Antibody Fv design against an Arm DNA-binding domain-containing protein

The target was an Arm DNA-binding domain-containing protein from the Bacteroidota/Chlorobiota group.

Target sequence: METTIKIFLRTDNTNIDGSNMLYLLFTSKRKLKKISLGINVKAKDWDANKTKVKKSDIGYLRKNKYLRAYHEKAQKIIDKYFFEDIPLSVNEFERNFKNNS

Starting Fv, numbered sequentially along each chain: VH: EVQLVESGGGLVQPGGSLRLSCAASGFTFTLYKLHWVRQAPGKGLEWVGLIMPKFGITIYDPKFQDRATISADNSKNTAYLQMNSLRAEDTAVYYCARESVSSVDYWGQGTLVTVSS VL: DIQMTQSPSSLSASVGDRVTITCRASRDIRYRLNWYQQKPGKAPKVLIYYADKLEEGVPSRFSGSGSGTDYTLTISSLQPEDFATYYCLQLRSNPRTFGQGTKVEIK

This is the structural model for those sequences.
């Protein structure tokens, strides 16, 4: 199993207003961790193929800005461990990703 | 299923050149480092070099740097090893291998290069 | 260059024996060490990475330990399928370098 990141809409726990939470999925060596991004979108407004919030969501510009920032943060962590030849566990990734740096 | 298939080996005369291929499948090629490693008959493992396809970075053992070139074609998921000025001591099985999370974990079956008159 | 000195070069052992193989690096390699098993005519197979982490699917009788310049592969109870040649590889600096190998033979 690859070291990968993916942003996905979790649809098995829908909010009262019909929206769902976006998560970052990190996988490494057949282990995975799902991390809440704190961004809610209705399923109709989520483009899973392009990994972005559609213009039909009133907050789509700001939501997409945060998604790009989260993806960039995740990728920087992966790249650091890749160059340093240090294994990156799912718990270590989560600690770094949730860090305020 | 992860696979690495080396090809391009065979009989070569001293002073000749060879280009080996490593066709990769079953994983995202650009997320990994790829190594070239050789083993002379009855001898140990010898590292030749690596490529990081995402970044286009290559690194060589200095003993090969003047006559070896490692490259990749990301559209074909294939890495290459070009070797020039071949000598008898270059006779070996040449492996390519994938590095994941500091583990060189998948190896091809190798391709035999024989340098002989 | 970091030289890896592997010992012993060969050993004879019986099924059930505890086997230890060592690699000594010429400089600190900070756990960037893999252990491999190779059988005749086959490609190497990774057993241990990052000095002490067991690769998935590898039997738990294999273990790695060490730090700094001194690293050890241990087979706690040798099995018939474990007769092979073993190599270490350092990944701390370039060029990457292998130990010379240890041939484990049946007694």
């Amino acid at each position: 199993m690859e070291t990968t990141i993916k942003i996905f809409l979790r649809t098995d726990n829908t909010n009262i207003d019909g929206s769902n939470m976006l998560y970052l999925l990190f996988t490494s060596k057949r282990k995975l961790k799902k991390i809440s991004l704190g961004i809610n979108v209705k399923a109709k407004d989520w483009d899973a193929n392009k990994t972005k919030v559609k213009k039909s969501d009133i907050g789509y510009l700001r939501k997409n800005k945060y998604l790009r920032a989260y993806h960039e943060k995740a990728q920087k962590i992966i790249d650091k461990y890749f160059f340093e030849d240090i294994p990156l566990s799912v718990n270590e990734f989560e600690r770094n990703f949730k860090n305020n740096s | 299923e992860v696979q690495l298939v080396e090809s391009g080996g065979g009989l070569v005369q001293p002073g000749g050149s060879l280009r080996l291929s490593c066709a990769a499948s079953g994983f995202t090629f650009t997320l990994y480092k790829l190594h070239w490693v050789r083993q002379a008959p009855g001898k140990g493992l010898e590292w030749v070099g690596l490529i990081m396809p995402k970044f286009g970075i290559t690194i060589y053992d200095p003993k090969f740097q003047d006559r070896a070139t490692i490259s990749a074609d990301n559209s074909k998921n294939t890495a290459y090893l070009q070797m020039n000025s071949l000598r008898a001591e270059d006779t070996a099985v040449y492996y390519c291998a994938r590095e994941s999370v500091s583990s060189v974990d998948y190896w091809g079956q190798g391709t035999l290069v024989t340098v002989s008159s | 260059d970091i030289q890896m000195t592997q010992s012993p070069s060969s050993l004879s052992a019986s099924v059930g024996d505890r086997v230890t193989i060592t690699c000594r690096a010429s400089r600190d390699i900070r756990y960037r060490l893999n252990w491999y098993q190779q059988k005749p005519g086959k490609a190497p197979k990774v057993l241990i990475y990052y000095a002490d982490k067991l690769e998935e699917g590898v039997p738990s009788r294999f273990s790695g330990s060490g730090s700094g310049t001194d690293y050890t592969l241990t087979i706690s109870s040798l099995q018939p399928e474990d007769f092979a040649t073993y190599y270490c590889l350092q990944l701390r600096s370039n060029p990457r370098t292998f130990g010379q190998g240890t041939k484990v033979e049946i007694k």

All structures and effects on binding were computed rather than measured, and they may be mistaken.

Round 1. Light-chain Y50K decreased predicted affinity, and the starting design remained the parent. The mutation replaced an aromatic ring in CDR-L2 with a flexible, positively charged side chain. Neither design could be placed reliably on the target, so contacts could not explain the decrease.

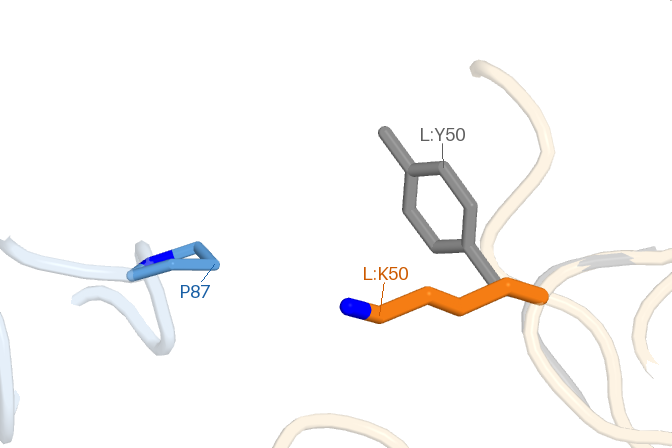
Light-chain Y50K and target P87, with the old binder laid onto the new pose (old side chain gray, new one orange, target residues blue). Each close-up shows one of several predicted models, with close polar atoms joined by dashes; only those that persist from model to model count as bonds in the text.

Round 2. With heavy-chain K54R, predicted binding was improved, and this variant became the parent. The previous design had no dependable binding position, whereas R54 in CDR-H2 formed a salt bridge with D79 on a target helix. Both lysine and arginine are positive, so the gain probably came from arginine's longer reach and its flat guanidinium group, which pairs well with a carboxylate.

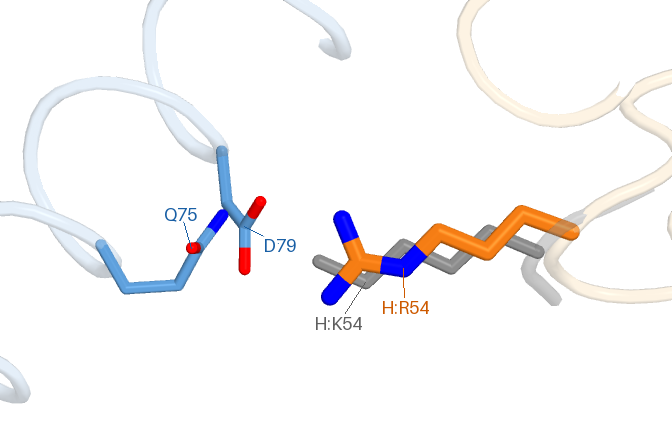
Heavy-chain K54R beside target Q75 and D79.

Round 3. Heavy-chain S102Y was expected to give a much weaker binder and was discarded. In the parent, this CDR-H3 serine hydrogen-bonded to the backbone of target D85 and I86 and rested against target D85 and P87. With tyrosine, the placement of the Fv became uncertain, suggesting that a large ring did not fit so close to the target loop.

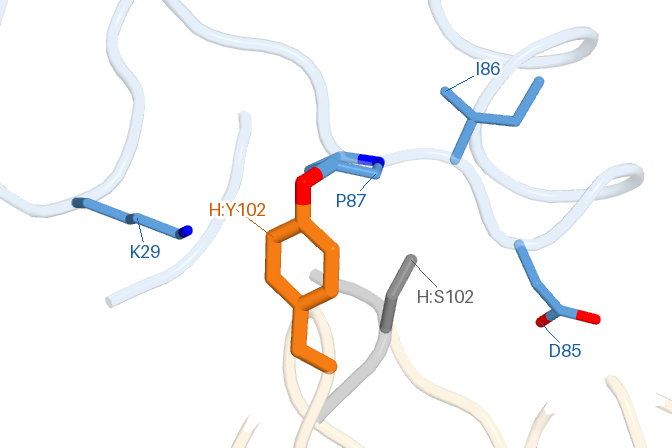
Heavy-chain S102Y with target K29, D85, I86 and P87.

Round 4. Heavy-chain V101G increased predicted affinity and was carried forward with K54R. The CDR-H3 valine had packed against target K29 and P87, while glycine only grazed P87. Heavy-chain S102 also lost its hydrogen bond to the backbone of target I86. These losses did not explain the gain, although glycine may have eased crowding or allowed a more favorable loop shape.

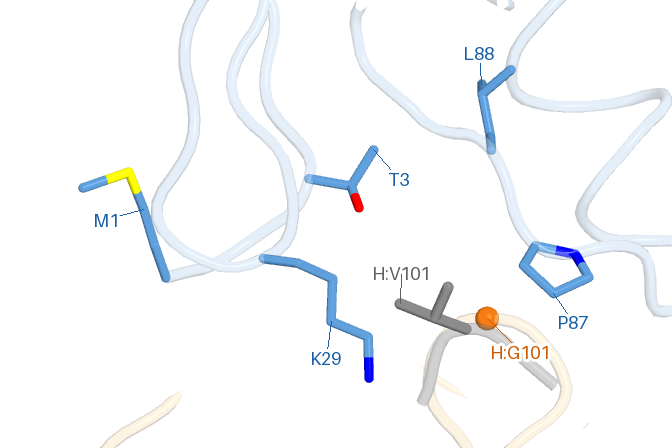
Heavy-chain V101G among target M1, T3, K29, P87 and L88.

Round 5. After heavy-chain F55W, predicted binding was greatly reduced, so the parent was retained. At this CDR-H2 position, both phenylalanine and tryptophan lay against target F82 and F83, and the contacts offered no clear cause. The larger indole ring may have matched this aromatic patch on the target helix less well.

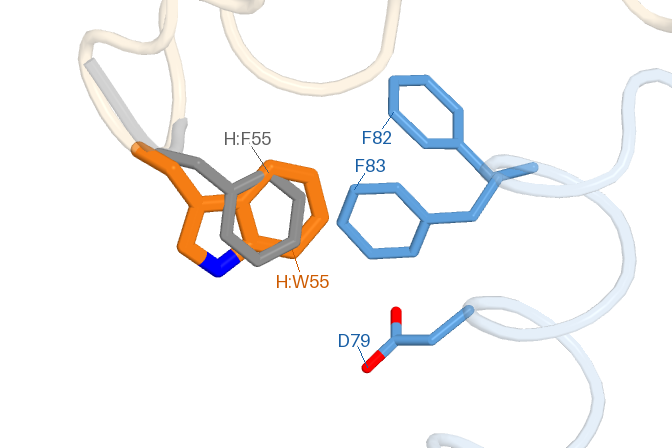
Heavy-chain F55W alongside target D79, F82 and F83.

Round 6. Light-chain L91S sharply decreased predicted affinity and was not kept. Leucine and serine at this CDR-L3 position each made only marginal contact with target D85, but heavy-chain S102 lost its hydrogen bond to the D85 backbone. The effect was therefore probably indirect, with the bulk of leucine helping to support CDR-H3.

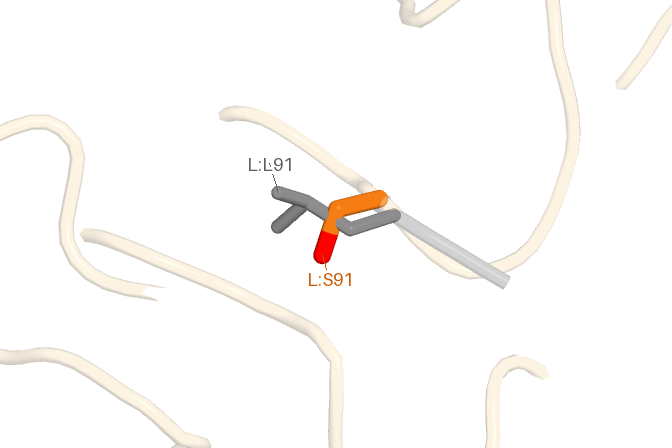
Light-chain L91S, with no target residue near enough to be drawn.

Round 7. Heavy-chain L34M/G101V, combined with light-chain R96K, was expected to produce a far weaker binder, and the parent stood. Heavy-chain position 34 in CDR-H1 had no persistent target contact with either residue. Heavy-chain V101 again packed against target K29 and P87, and the neighboring S102 regained its hydrogen bond to the target I86 backbone. In CDR-L3, light-chain K96 preserved the salt bridge to target D85. Undoing the favorable mutation of round 4 probably contributed, but the three effects could not be separated.

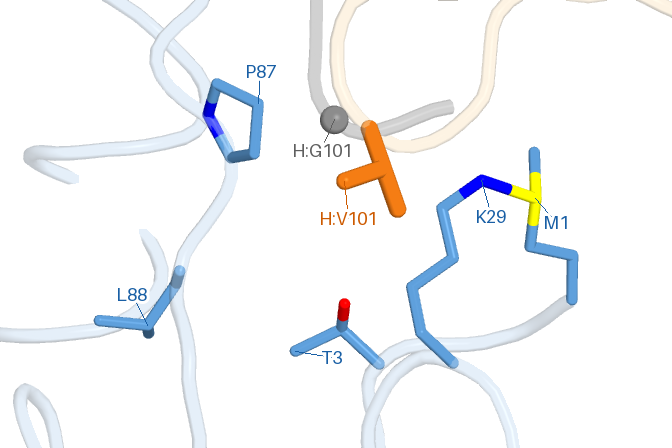
Heavy-chain G101V with target M1, T3, K29, P87 and L88.

Round 8. Heavy-chain R54S caused a large drop in predicted affinity, and arginine stayed. Short, neutral serine could not reproduce the salt bridge to target D79, and the Fv no longer had a well-defined position. Arginine had now outperformed both lysine and serine, which suggested that this CDR-H2 site depended on geometry as well as charge.

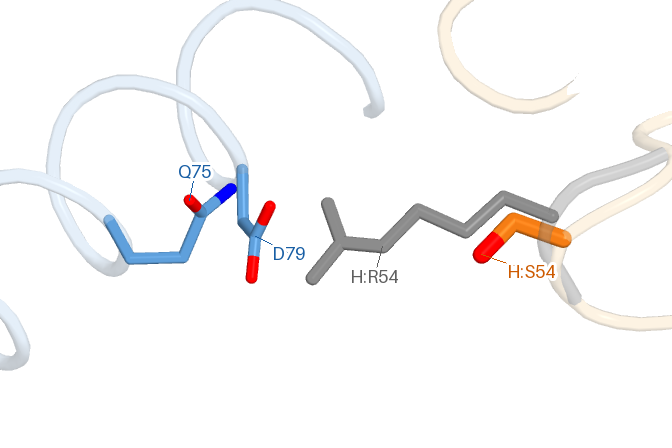
Heavy-chain R54S near target Q75 and D79.

Round 9. For heavy-chain F27Y/T28F/G101L, predicted binding was strongly reduced, and the set was dropped. In the parent's CDR-H1, F27 lightly touched target E2, while T28 held it through hydrogen bonds, including a backbone bond. Heavy-chain G101 just reached target P87. The variant gave no trustworthy complex. Losing the threonine hydroxyl and adding bulk at position 101 were both plausible causes, but neither was isolated.

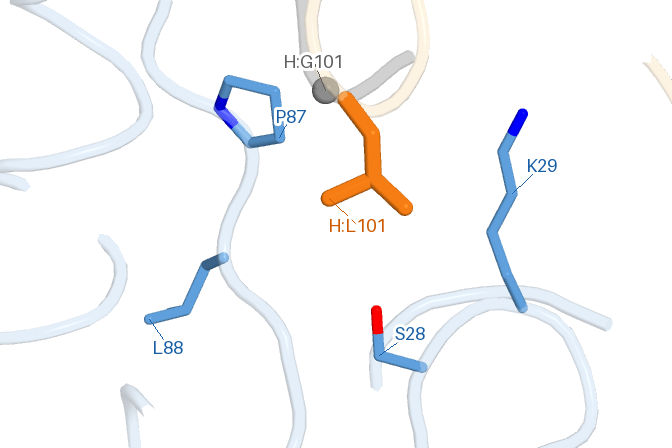
Heavy-chain G101L with target S28, K29, P87 and L88.

Round 10. The heavy-chain K33R/F55L/S103Q variant was expected to be a much weaker binder and did not replace the parent. K33 in CDR-H1 had packed against target F82, hydrogen-bonded to its backbone and formed a salt bridge with target D85. Heavy-chain F55 had covered target F82 and F83, whereas S103 in CDR-H3 made no lasting contact. The variant could not be positioned with confidence. Altering two partners of target F82 at once may have disrupted the fit, though no single mutation could be blamed.

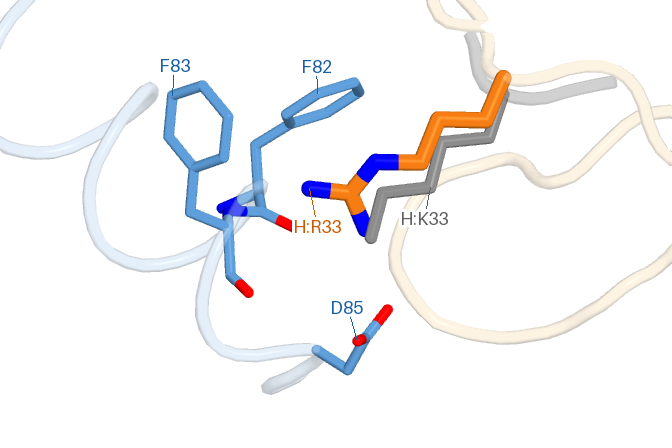
Heavy-chain K33R with target F82, F83 and D85, the variant laid onto the parent's pose.

Round 11. Heavy-chain L31Y lowered predicted affinity and was set aside. Leucine at this CDR-H1 position packed against target E2, while tyrosine packed against target T3. Heavy-chain Y32 gained a hydrogen bond to the T3 backbone, but light-chain R32 lost its packing against target I86. The larger residue may have shifted the Fv at a cost the new contacts did not repay.

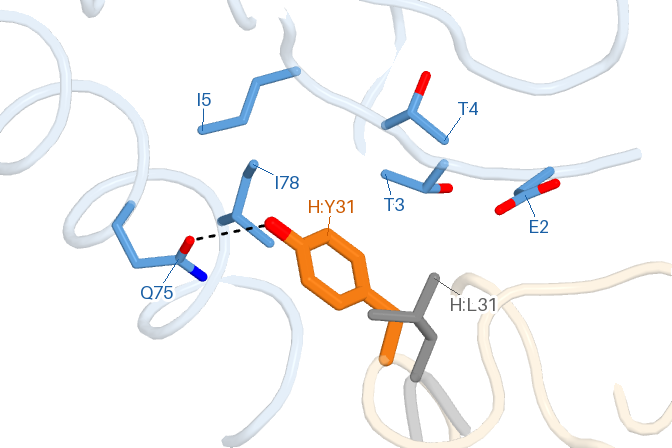
Heavy-chain L31Y amid target E2, T3, T4, I5, Q75 and I78.

Round 12. With heavy-chain L31D, predicted binding was reduced, and leucine remained. Aspartate gave up the packing against target E2 and only brushed target F82. A short acidic side chain was probably a poor neighbor for the glutamate. Together with round 11, this pointed to a preference for a medium-sized nonpolar residue.

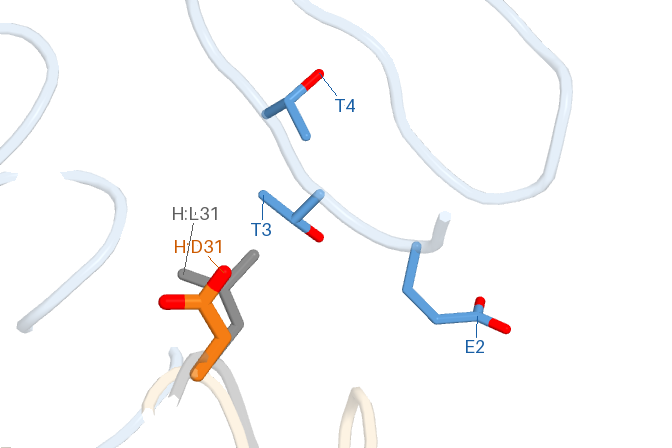
Heavy-chain L31D beside target E2, T3 and T4.

Round 13. Heavy-chain E99H/S102R with light-chain R32H decreased predicted affinity steeply, leaving the parent in place. In the parent's CDR-H3, E99 lay near the similarly charged target D85, while S102 bonded to the D85 backbone and packed against target D85 and P87. Light-chain R32 in CDR-L1 hydrogen-bonded to the target E84 backbone and lay against D85 and I86. No reliable binding arrangement emerged for the variant. Bulk at heavy-chain position 102 was a possible cause, as in round 3, but all three mutations affected the same target segment.

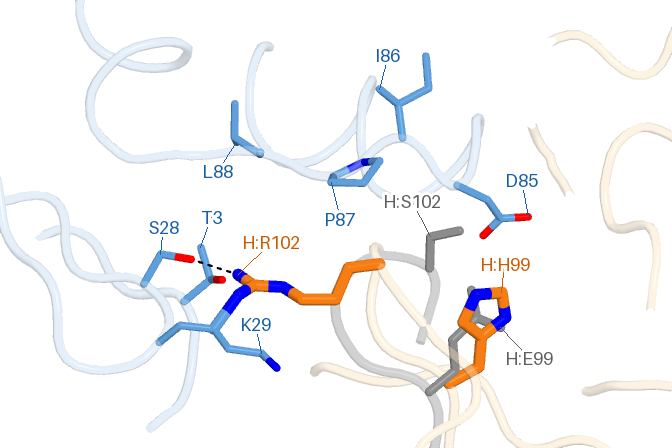
Heavy-chain E99H/S102R with target T3, S28, K29 and D85 through L88.

Round 14. Light-chain L91W was expected to yield a far weaker binder and was rejected. Leucine had scarcely contacted target D85, yet tryptophan left the binding position unresolved. Since both a smaller and a larger residue had fared badly, leucine probably filled a space of limited size that shaped the binding loops.

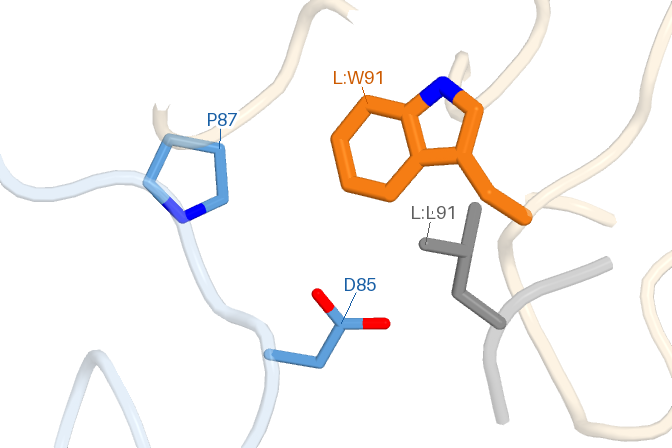
Light-chain L91W with target D85 and P87.

Round 15. Heavy-chain E99N left predicted binding essentially unchanged, and the parent was kept. Asparagine replaced the close approach of two negative charges with a hydrogen bond to target D85. Light-chain R32 gained a salt bridge to target E84, and heavy-chain S102 gained packing against target I86. However, S102 lost its packing and backbone hydrogen bond with target D85, and light-chain Y49 no longer packed against target P87. The gains and losses apparently canceled.

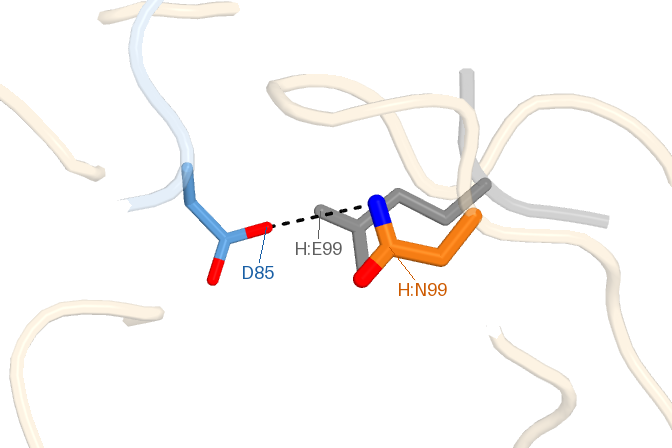
Heavy-chain E99N next to target D85.

Round 16. Heavy-chain S102Y, this time in the parent carrying G101, greatly reduced predicted binding and was not adopted. Serine had hydrogen-bonded to the target D85 backbone and packed against D85 and P87, whereas the tyrosine variant had no convincing placement. The adjacent glycine evidently did not make room for the ring.

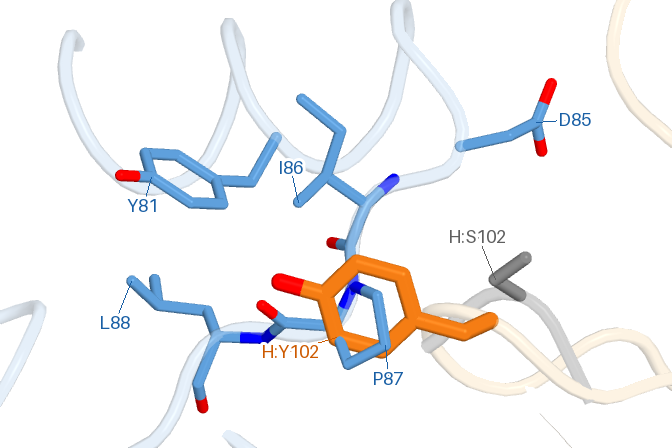
Heavy-chain S102Y with target Y81 and D85 through L88, the variant laid onto the parent's pose.

Round 17. Heavy-chain E99Q/S100D/S102P increased predicted affinity, and all three CDR-H3 mutations were kept. Q99 hydrogen-bonded to target D85, removing the like-charge pairing. D100 formed a salt bridge with target K29, which serine had hardly reached. P102 packed against target I86 and P87, giving up serine's contacts with D85. Light-chain R32 and Y49 lost their packing against target I86 and P87, respectively. Better charge matching and a compact, rigid proline could both have helped, but their contributions were not isolated, and removing the charge at position 99 had not sufficed in round 15.

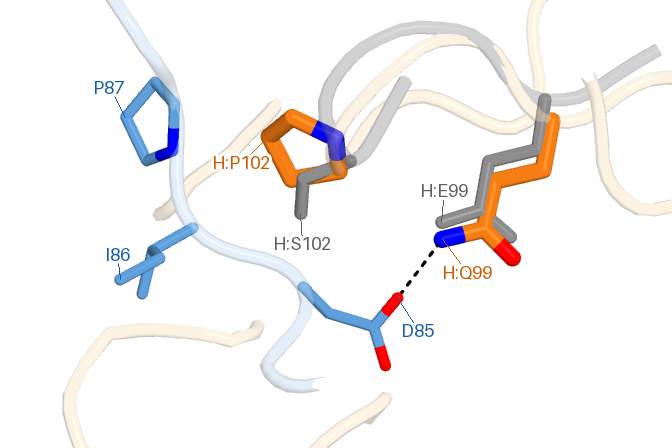
Heavy-chain E99Q/S102P with target D85, I86 and P87.

The best design overall came from round 17 and carried heavy-chain K54R/E99Q/S100D/V101G/S102P with the original light chain. It was expected to be a much stronger binder than the starting Fv, and its interface was modelled with moderate confidence.

Final Fv: VH: EVQLVESGGGLVQPGGSLRLSCAASGFTFTLYKLHWVRQAPGKGLEWVGLIMPRFGITIYDPKFQDRATISADNSKNTAYLQMNSLRAEDTAVYYCARQDGPSVDYWGQGTLVTVSS VL: DIQMTQSPSSLSASVGDRVTITCRASRDIRYRLNWYQQKPGKAPKVLIYYADKLEEGVPSRFSGSGSGTDYTLTISSLQPEDFATYYCLQLRSNPRTFGQGTKVEIK

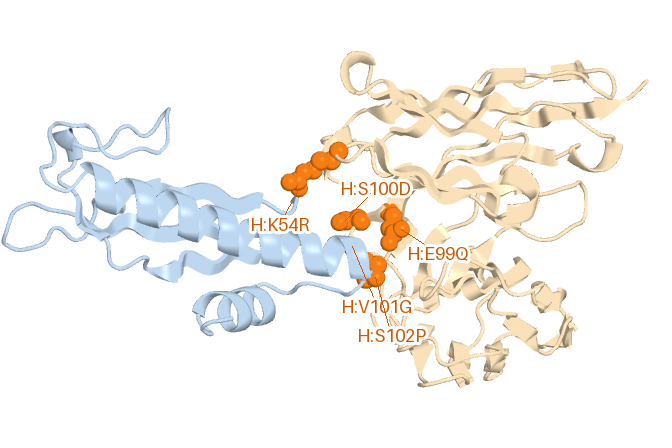
The whole final complex, with the target pale blue, the binder pale orange and the side chains that differ from the start as orange spheres.

On the target helix, the predictions favored arginine at heavy-chain position 54 opposite D79, and nonpolar heavy-chain M52, F55 and I57 against the patch formed by target F82 and F83. Target D85 was best served by positive or neutral hydrogen-bond donors, namely heavy-chain K33 and Q99 and light-chain R96, while light-chain R32 held the target E84 backbone. Heavy-chain P102 and light-chain Y50 covered target I86 and P87, with light-chain K53 also against P87. Acidic heavy-chain D100 and light-chain E56 paired with target K29 and R30, respectively, and heavy-chain T28, L31 and Y32 met target E2 with hydrogen bonds and packing. Several of these roles rested on modelled contacts alone, without a single mutation to test them.

The predictions also favored a compact CDR-H3, with glycine at heavy-chain position 101 and serine or proline at 102, and leucine at both heavy-chain position 31 and light-chain position 91. They argued against bulky residues at heavy-chain positions 101 and 102, tryptophan at 55, lysine or serine at 54, and lysine at light-chain position 50. Matching charge and side-chain size appeared to matter more to predicted binding than adding contacts.